Researcher: The target is bacterial ribosomal RNA large subunit methyltransferase H: MRIIFLVVGRLKAGPERELVDEYIKRAGPIARSLGFRGIEEIEVPSGGGLDAEADRILAKLPSGAKCIRLDEFGRAQRSREFSENLAKWRDQGVPDLVFLIGGAEGYGDAVKSAVPDTLAFGPQTWPHRFVRVMVTEQVYRAVSILAGTPYHKD

The starting minibinder is: MKTAEEMMEEMKEVYDEYLETGDFDEFHAALWEIMNEISEGDYTEEELEEMMDKFISLKSSFLEAEKAANQ

The two are predicted to dock like this:
């Protein structure tokens, strides 16, 4: 199973970009040792309104992918539950798992219809640039839990 | 509920403690717990941005120190 972060907008050079890159870099080898095929990030341009962003998102979704959109009203998951879900979908033969991060104005209707599954990081509304860091770190924590490494203590 | 300033002070204390020990995994775990506490709070957008900028800055600085120590 490939793990894909499909995101609207460019994360500019800076500490957030560096952290996202570092978490993907660290998570990749761990994930491959567990039978995942790799971890990738795909950026699509922001702007042109929600319908235009939806078209760009849907054009990039792999056929047959399991897709989850990050949404403040989405289902919260604890780190252990999240890691268990990754392993379950891998073992079920899911070819691609996509974490979708919308633009600042959210998702167009076509995306909401195509990707009904949602995830949240607690009840707090987070700045979009930080959500990109959080989801990549959470995947790193999840693969570390599955591998039994010391990163996820507490 | 702690204030945004109190939360950022805790982040700095965690950074200073674990930078001294050099334990990368323990540092990230301790900072994640602070992030969880922030996630359960009620902060303005401005307060969240300020705390998140601090959080990112400390993680980035620790990562640079880890890379330097391992070379």
């Amino acid at each position: 199973m490939r793990i894909i972060f499909l995101v609207v907008g460019r994360l500019k050079a800076g500490p957030e970009r560096e952290l996202v890159d570092e978490y993907i870099k660290r998570a990749g080898p761990i994930a491959r040792s567990l039978g995942f095929r790799g971890i990738e990030e795909i950026e699509v341009p922001s702007g042109g309104g929600l319908d235009a962003e939806a078209d760009r998102i849907l054009a990039k979704l792999p056929s047959g992918a399991k897709c989850i959109r990050l949404d403040e009203f989405g289902r919260a998951q604890r780190s252990r539950e999240f890691s268990e879900n990754l392993a379950k979908w891998r073992d079920q033969g899911v070819p691609d798992l996509v974490f979708l991060i919308g633009g600042a104005e959210g998702y167009g209707d076509a995306v909401k219809s195509a990707v009904p599954d949602t995830l949240a990081f607690g009840p707090q509304t987070w700045p979009h640039r930080f959500v990109r860091v959080m989801v990549t770190e959470q995947v790193y924590r999840a693969v570390s839990i599955l591998a039994g490494t010391p990163y996820h203590k507490d | 509920m702690k204030t945004a300033e109190e939360m950022m002070e805790e982040m700095k204390e965690v950074y200073d403690e674990y930078l001294e020990t050099g334990d990368f995994d323990e540092f990230h775990a301790a900072l994640w717990e602070i992030m969880n506490e922030i996630s359960e709070g009620d902060y303005t957008e401005e307060e969240l941005e300020e705390m998140m900028d601090k959080f990112i800055s400390l993680k980035s600085s620790f990562l640079e120190a880890e890379k330097a120590a391992n070379q």

Modeller: All structures and binding outcomes here are computed predictions, not measurements.

Researcher: After changing the binder's Asp42 to Gly, Asp53 to Val, Glu66 to Asp and Lys67 to Tyr, how well does it bind?

Modeller: Less well, by prediction. On binder helix 3, Val53 and Tyr67 give up salt bridges to target Arg129 and Glu22, while Asp66 keeps the one to target Arg26. Loop position 42 stays peripheral. The lost charge pairs may be responsible, and the start remains the parent sequence.

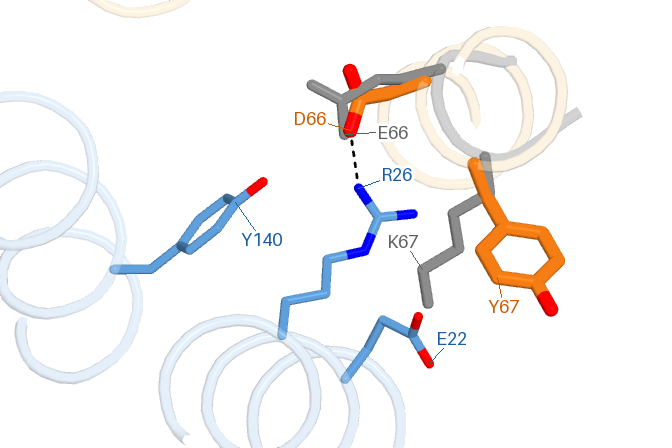
Glu66 to Asp and Lys67 to Tyr near target Glu22 and Arg26, with the old binder laid onto the new pose, old side chains gray, new ones orange and target residues blue. In every panel, a dashed line is a polar contact in that particular model; only those that persist from model to model count as bonds in the text.

Researcher: What is your verdict on Ile38 to Arg, Tyr43 to Gln and Leu48 to Arg: help, hindrance or neither?

Modeller: A large predicted hindrance. In the parent sequence, Ile38 on helix 2 and Leu48 on helix 3 rest against target Trp126, while loop residue Tyr43 grazes target Gln124. The variant cannot be placed reliably, perhaps because two charges now occupy a hydrophobic contact.

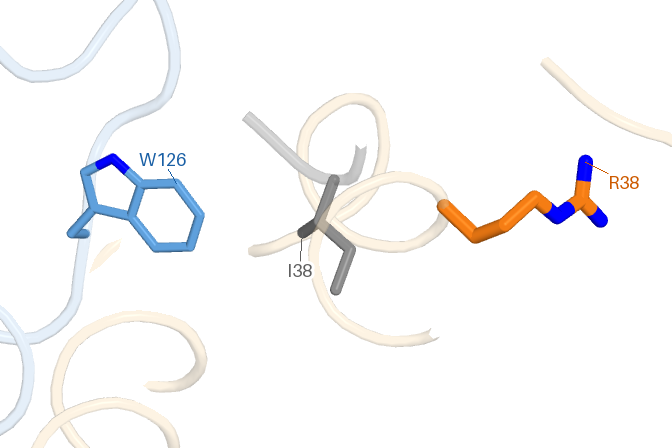
Ile38 to Arg beside target Trp126, with the variant laid onto the earlier pose.

Researcher: Is the binder improved by Met35 to Phe?

Modeller: It appears so in the model. This helix 2 position keeps its contacts with target Trp126, Phe130 and Met134 and now reaches target Phe121. A rigid ring plausibly suits that aromatic patch better than flexible methionine. This becomes the parent sequence.

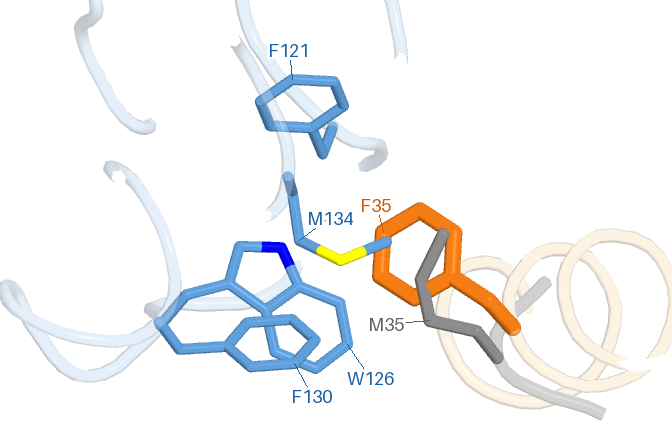
Met35 to Phe among target Phe121, Trp126, Phe130 and Met134.

Researcher: Do Tyr18 to Glu, Ser39 to Ala and Lys67 to Arg leave binding intact?

Modeller: No, predicted binding is badly impaired, with no dependable pose. Beforehand, binder Ser39 lies against target Trp126, and binder Lys67 only brushes target Glu22. The binder's Tyr18, on helix 1, has no stable target contact. It might support the fold, but the contacts do not explain the result.

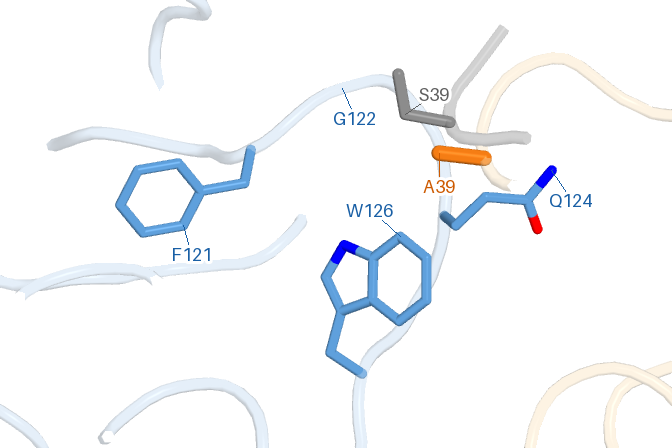
Ser39 to Ala near target Phe121, Gln124 and Trp126.

Researcher: Tag the variant with Glu49 to Arg, Ile56 to Asn and Leu63 to Tyr: better, worse or tie.

Modeller: Far worse, by prediction, and its placement is uncertain. All three sit on helix 3. Ile56 normally nestles among target Pro15, Glu16, Leu19, Phe130 and Val133, a largely nonpolar site that probably disfavors asparagine. Arg49 reverses a charge that pairs with target Arg129, and Tyr63 enlarges a side chain lying against target Glu22. Any could contribute.

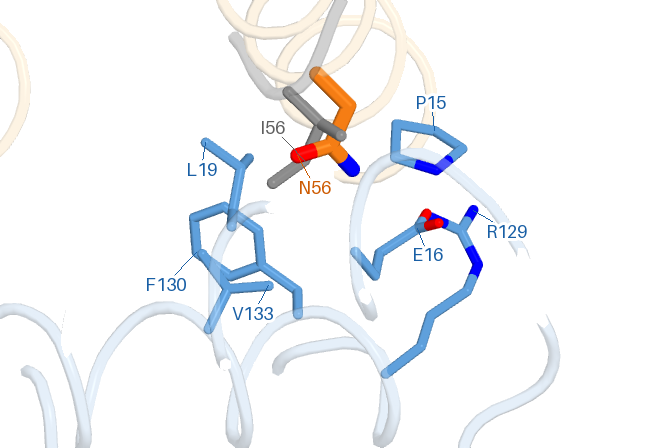
Ile56 to Asn near target Leu19, Phe130 and Val133, with the variant laid onto the earlier pose.

Researcher: How well does the binder do after Ser39 to Met?

Modeller: About as well as before, the model suggests. Methionine trades contact with target Trp126 for contact with target Phe121 and a backbone hydrogen bond to target Gln124. The exchange seems even, and it is not kept.

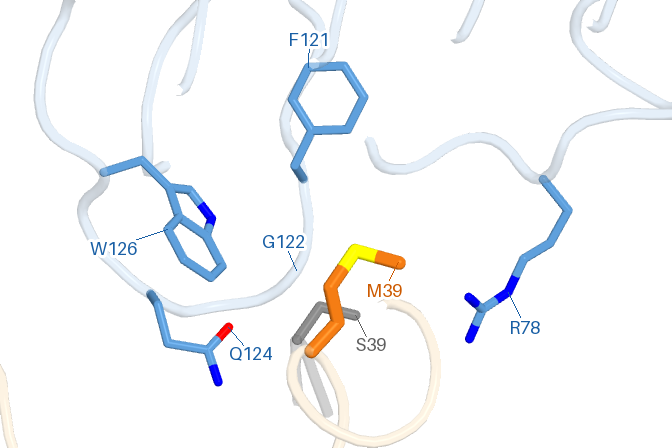
Ser39 to Met near target Phe121, Gln124 and Trp126.

Researcher: Are His28 to Leu, Ser39 to Ala, Ser60 to Ala and Glu64 to Arg a help, a hindrance or neither?

Modeller: A predicted help, and all four enter the parent sequence. On helix 3, Arg64 turns a like-charge encounter with target Glu18 into a salt bridge. On helix 2, Leu28 loses histidine's hydrogen bond to target Tyr23 but lies against that ring and target Tyr151. Ala39 and Ala60 preserve contacts with target Trp126 and Pro15. The charge reversal is an attractive explanation, though it is not isolated.

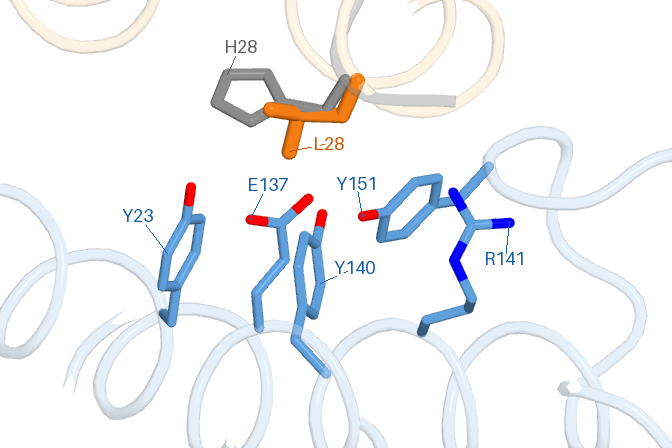
His28 to Leu among target Tyr23, Glu137, Tyr140 and Tyr151.

Researcher: Is the binder improved by Asp25 to Thr, Ile56 to Val, Arg64 to Glu and Glu66 to Asn?

Modeller: It appears not; modelled binding worsens sharply, and no reliable pose emerges. Binder Asp25 and Glu66 both pair with target Arg26, and both charges disappear. Glu64 puts an acid back near target Glu18, while Val56 shortens a well-surrounded hydrophobic side chain. These costs may add up.

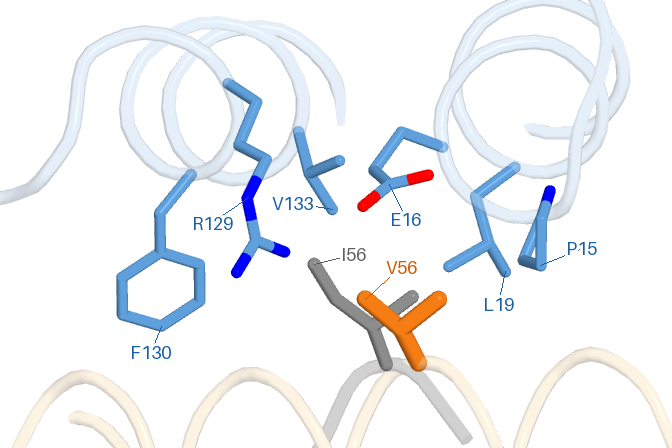
Ile56 to Val near target Pro15, Leu19, Phe130 and Val133.

Researcher: Does binding stay intact with Leu28 to Ser, Tyr43 to Ala and Glu49 to Met?

Modeller: No, it is predicted to weaken. Ser28 replaces packing against two target tyrosines with hydrogen bonds to target Glu137 and Tyr151. Met49 touches target Trp126, Pro127 and Phe130 but forfeits the salt bridge to target Arg129, and Ala43 loses a glancing contact. The gains apparently fail to cover the losses.

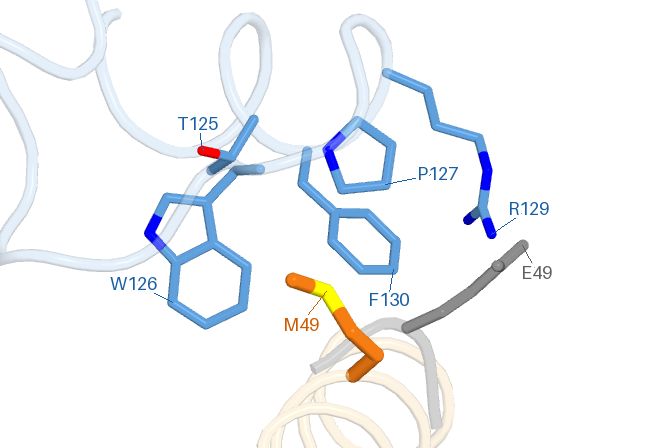
Glu49 to Met near target Trp126, Pro127, Arg129 and Phe130.

Researcher: Better, worse or tie for Lys59 to Arg?

Modeller: Much worse in the prediction. On helix 3, Lys59 lies against target Leu19 and pairs with target Glu137. Arginine keeps both interactions and adds a hydrogen bond to target Tyr23. However, binder Phe24 loses target Tyr23 and Arg26, and binder Asp25 loses its bridge to that arginine. The bulkier group may unsettle this neighboring patch.

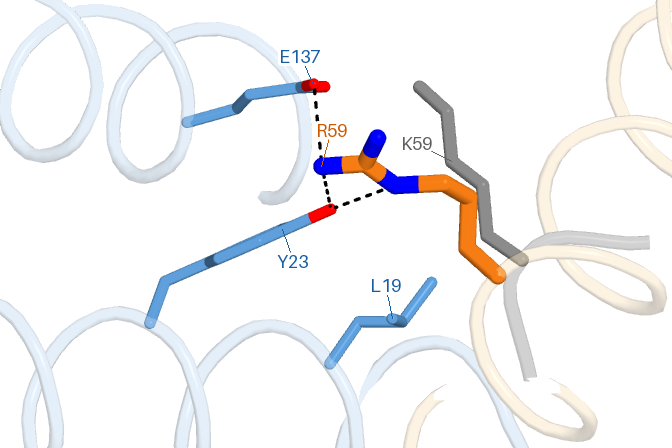
Lys59 to Arg beside target Leu19, Tyr23 and Glu137.

Researcher: After Leu28 to Lys, Arg64 to Glu and Lys67 to Glu, how well does it bind?

Modeller: Far less well, the model suggests. The salt bridges to target Glu18 and Glu22 vanish, and Glu67 faces the latter with a like charge. Lys28 leaves target Tyr23 and bonds to the backbone of target Pro150. Binder Phe24 again loses its packing, so both charge and fit probably suffer.

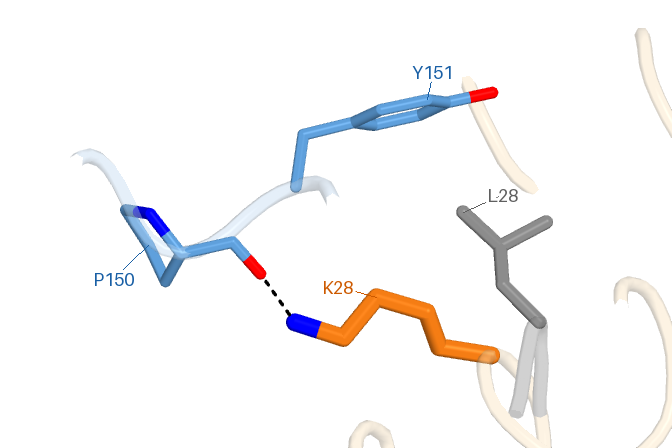
Leu28 to Lys near target Pro150 and Tyr151, with the old binder laid onto the new pose.

Researcher: Would you call Met52 to Phe a help or a hindrance?

Modeller: Neither, really, by prediction. Either side chain on helix 3 meets target Trp126 and Phe130, so the ring finds no new partner. The parent sequence keeps methionine.

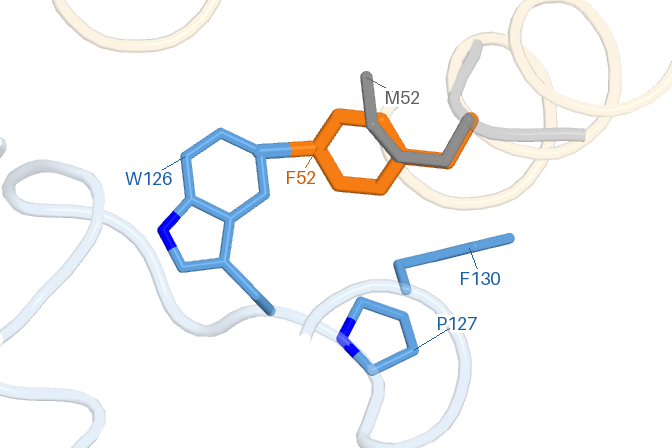
Met52 to Phe beside target Trp126, Pro127 and Phe130.

Researcher: Do Phe24 to Val, Glu26 to Leu, Lys59 to Arg and Lys67 to Ala improve the binder?

Modeller: It appears not; computed binding falls steeply. On helix 2, Val24 loses the ring's contacts with target Tyr23 and Arg26, while binder position 26 has no steady partner either way. Ala67 cannot pair with target Glu22. Arg59 still bridges to target Glu137, but it is unfavorable alone, so the others' share is unclear.

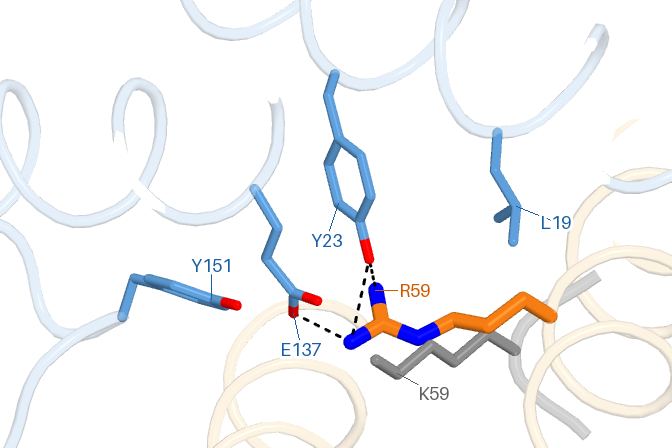
Lys59 to Arg near target Leu19, Tyr23, Glu137 and Tyr151.

Researcher: Do Asn36 to Glu, Glu45 to Gln and Lys67 to Arg leave binding intact?

Modeller: Yes, and they are predicted to improve it. Arg67 pairs with both target Glu18 and Glu22, where lysine reaches only the latter. Glu36 on helix 2 has no steady target partner, and Gln45 on helix 3 only skims target Thr125 and Pro127. Arginine's broad charged group may explain the gain, though it is not tested alone. All three join the parent sequence.

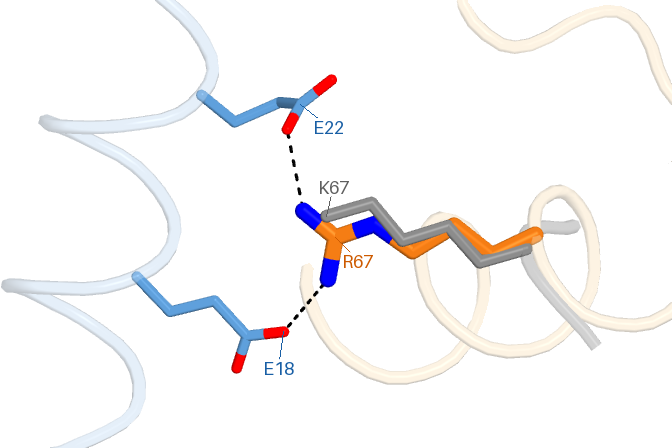
Lys67 to Arg beside target Glu18 and Glu22.

Researcher: How would you tag Phe24 to Ser: better, worse or tie?

Modeller: Worse, by a large predicted margin. Serine loses the ring's packing against target Tyr23 and Arg26, and neighboring binder Asp25 loses its hydrogen bond to target Tyr140. The large side chain seems to anchor this end of helix 2.

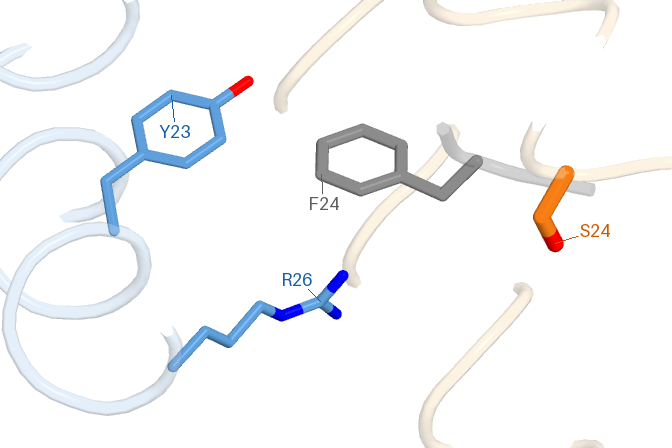
Phe24 to Ser beside target Tyr23 and Arg26.

Researcher: How well does it bind with Leu28 to Phe, Lys59 to Arg and Ala60 to Gly?

Modeller: Much less well, by prediction. Phe28 keeps target Tyr23 but exchanges target Glu137 and Tyr140 for Leu19 and Tyr151. Arg59 again bonds to target Tyr23 as binder Phe24 loses that contact, which suggests crowding. Gly60 hardly meets the target but could loosen helix 3.

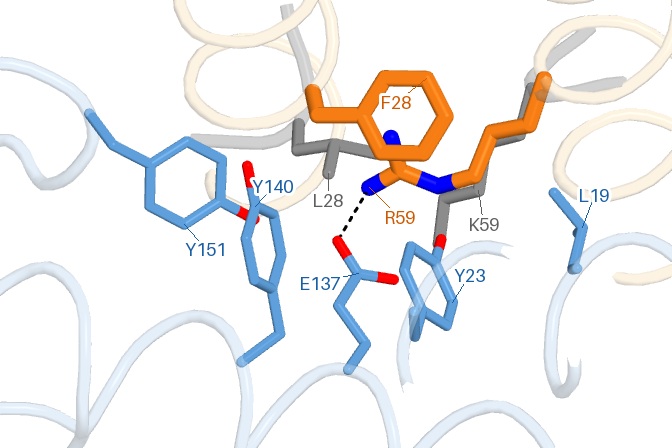
Leu28 to Phe and Lys59 to Arg among target Leu19, Tyr23, Glu137 and Tyr151.

Researcher: What is your verdict on Tyr18 to Arg, Glu26 to Trp, Leu28 to Ile and Tyr43 to Ala?

Modeller: A predicted hindrance. Trp26 gains contacts with target Tyr151 and His152, but Ile28 loses target Tyr23, and neither Arg18 nor Ala43 engages the target. Binder Trp32 and Phe35 also lose target Phe121, which may outweigh the new packing.

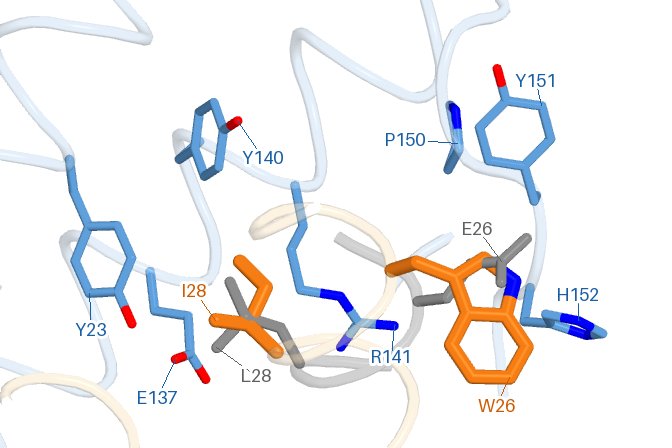
Leu28 to Ile and Glu26 to Trp near target Tyr23, Tyr140, Tyr151 and His152.

Researcher: Which design comes out best overall?

Modeller: The one carrying His28 to Leu, Met35 to Phe, Asn36 to Glu, Ser39 to Ala, Glu45 to Gln, Ser60 to Ala, Glu64 to Arg and Lys67 to Arg. Its interface is confidently modelled, and it is predicted to bind far better than the start: MKTAEEMMEEMKEVYDEYLETGDFDEFLAALWEIFEEIAEGDYTQEELEEMMDKFISLKASFLRAERAANQ

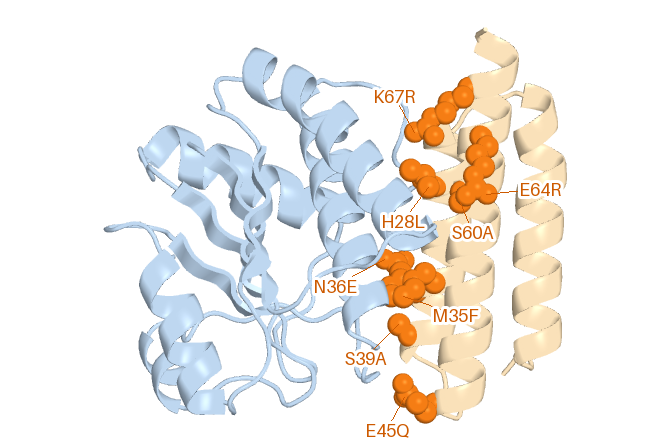
The final complex, with the target pale blue, the binder pale orange and side chains that differ from the start as orange spheres.

Researcher: What does this target want from a binder?

Modeller: The predictions favor a hydrophobic face on helices 2 and 3, bordered by matched charges. Binder Phe35, Leu48 and Met52 cover target Trp126, with phenylalanine beneficial at 35 and tolerated at 52. Binder Trp32 lies against target Phe121 and Arg141, and binder Ile56 sits by target Leu19 and Phe130. Around target Tyr23, the favored pair is binder Phe24 and Leu28, although position 28 never changes alone.

For charges, they favor binder arginines at 64 and 67 opposite target Glu18 and Glu22, acids at 53 and 66 opposite target Arg129 and Arg26, and lysine at 59 opposite target Glu137.

The clearest things to avoid in the binder are serine at 24 and arginine at 59, each strongly unfavorable alone in the models. Combined variants also argue against polar or charged residues at 38, 48 and 56, and against acids facing the target's Glu18 and Glu22.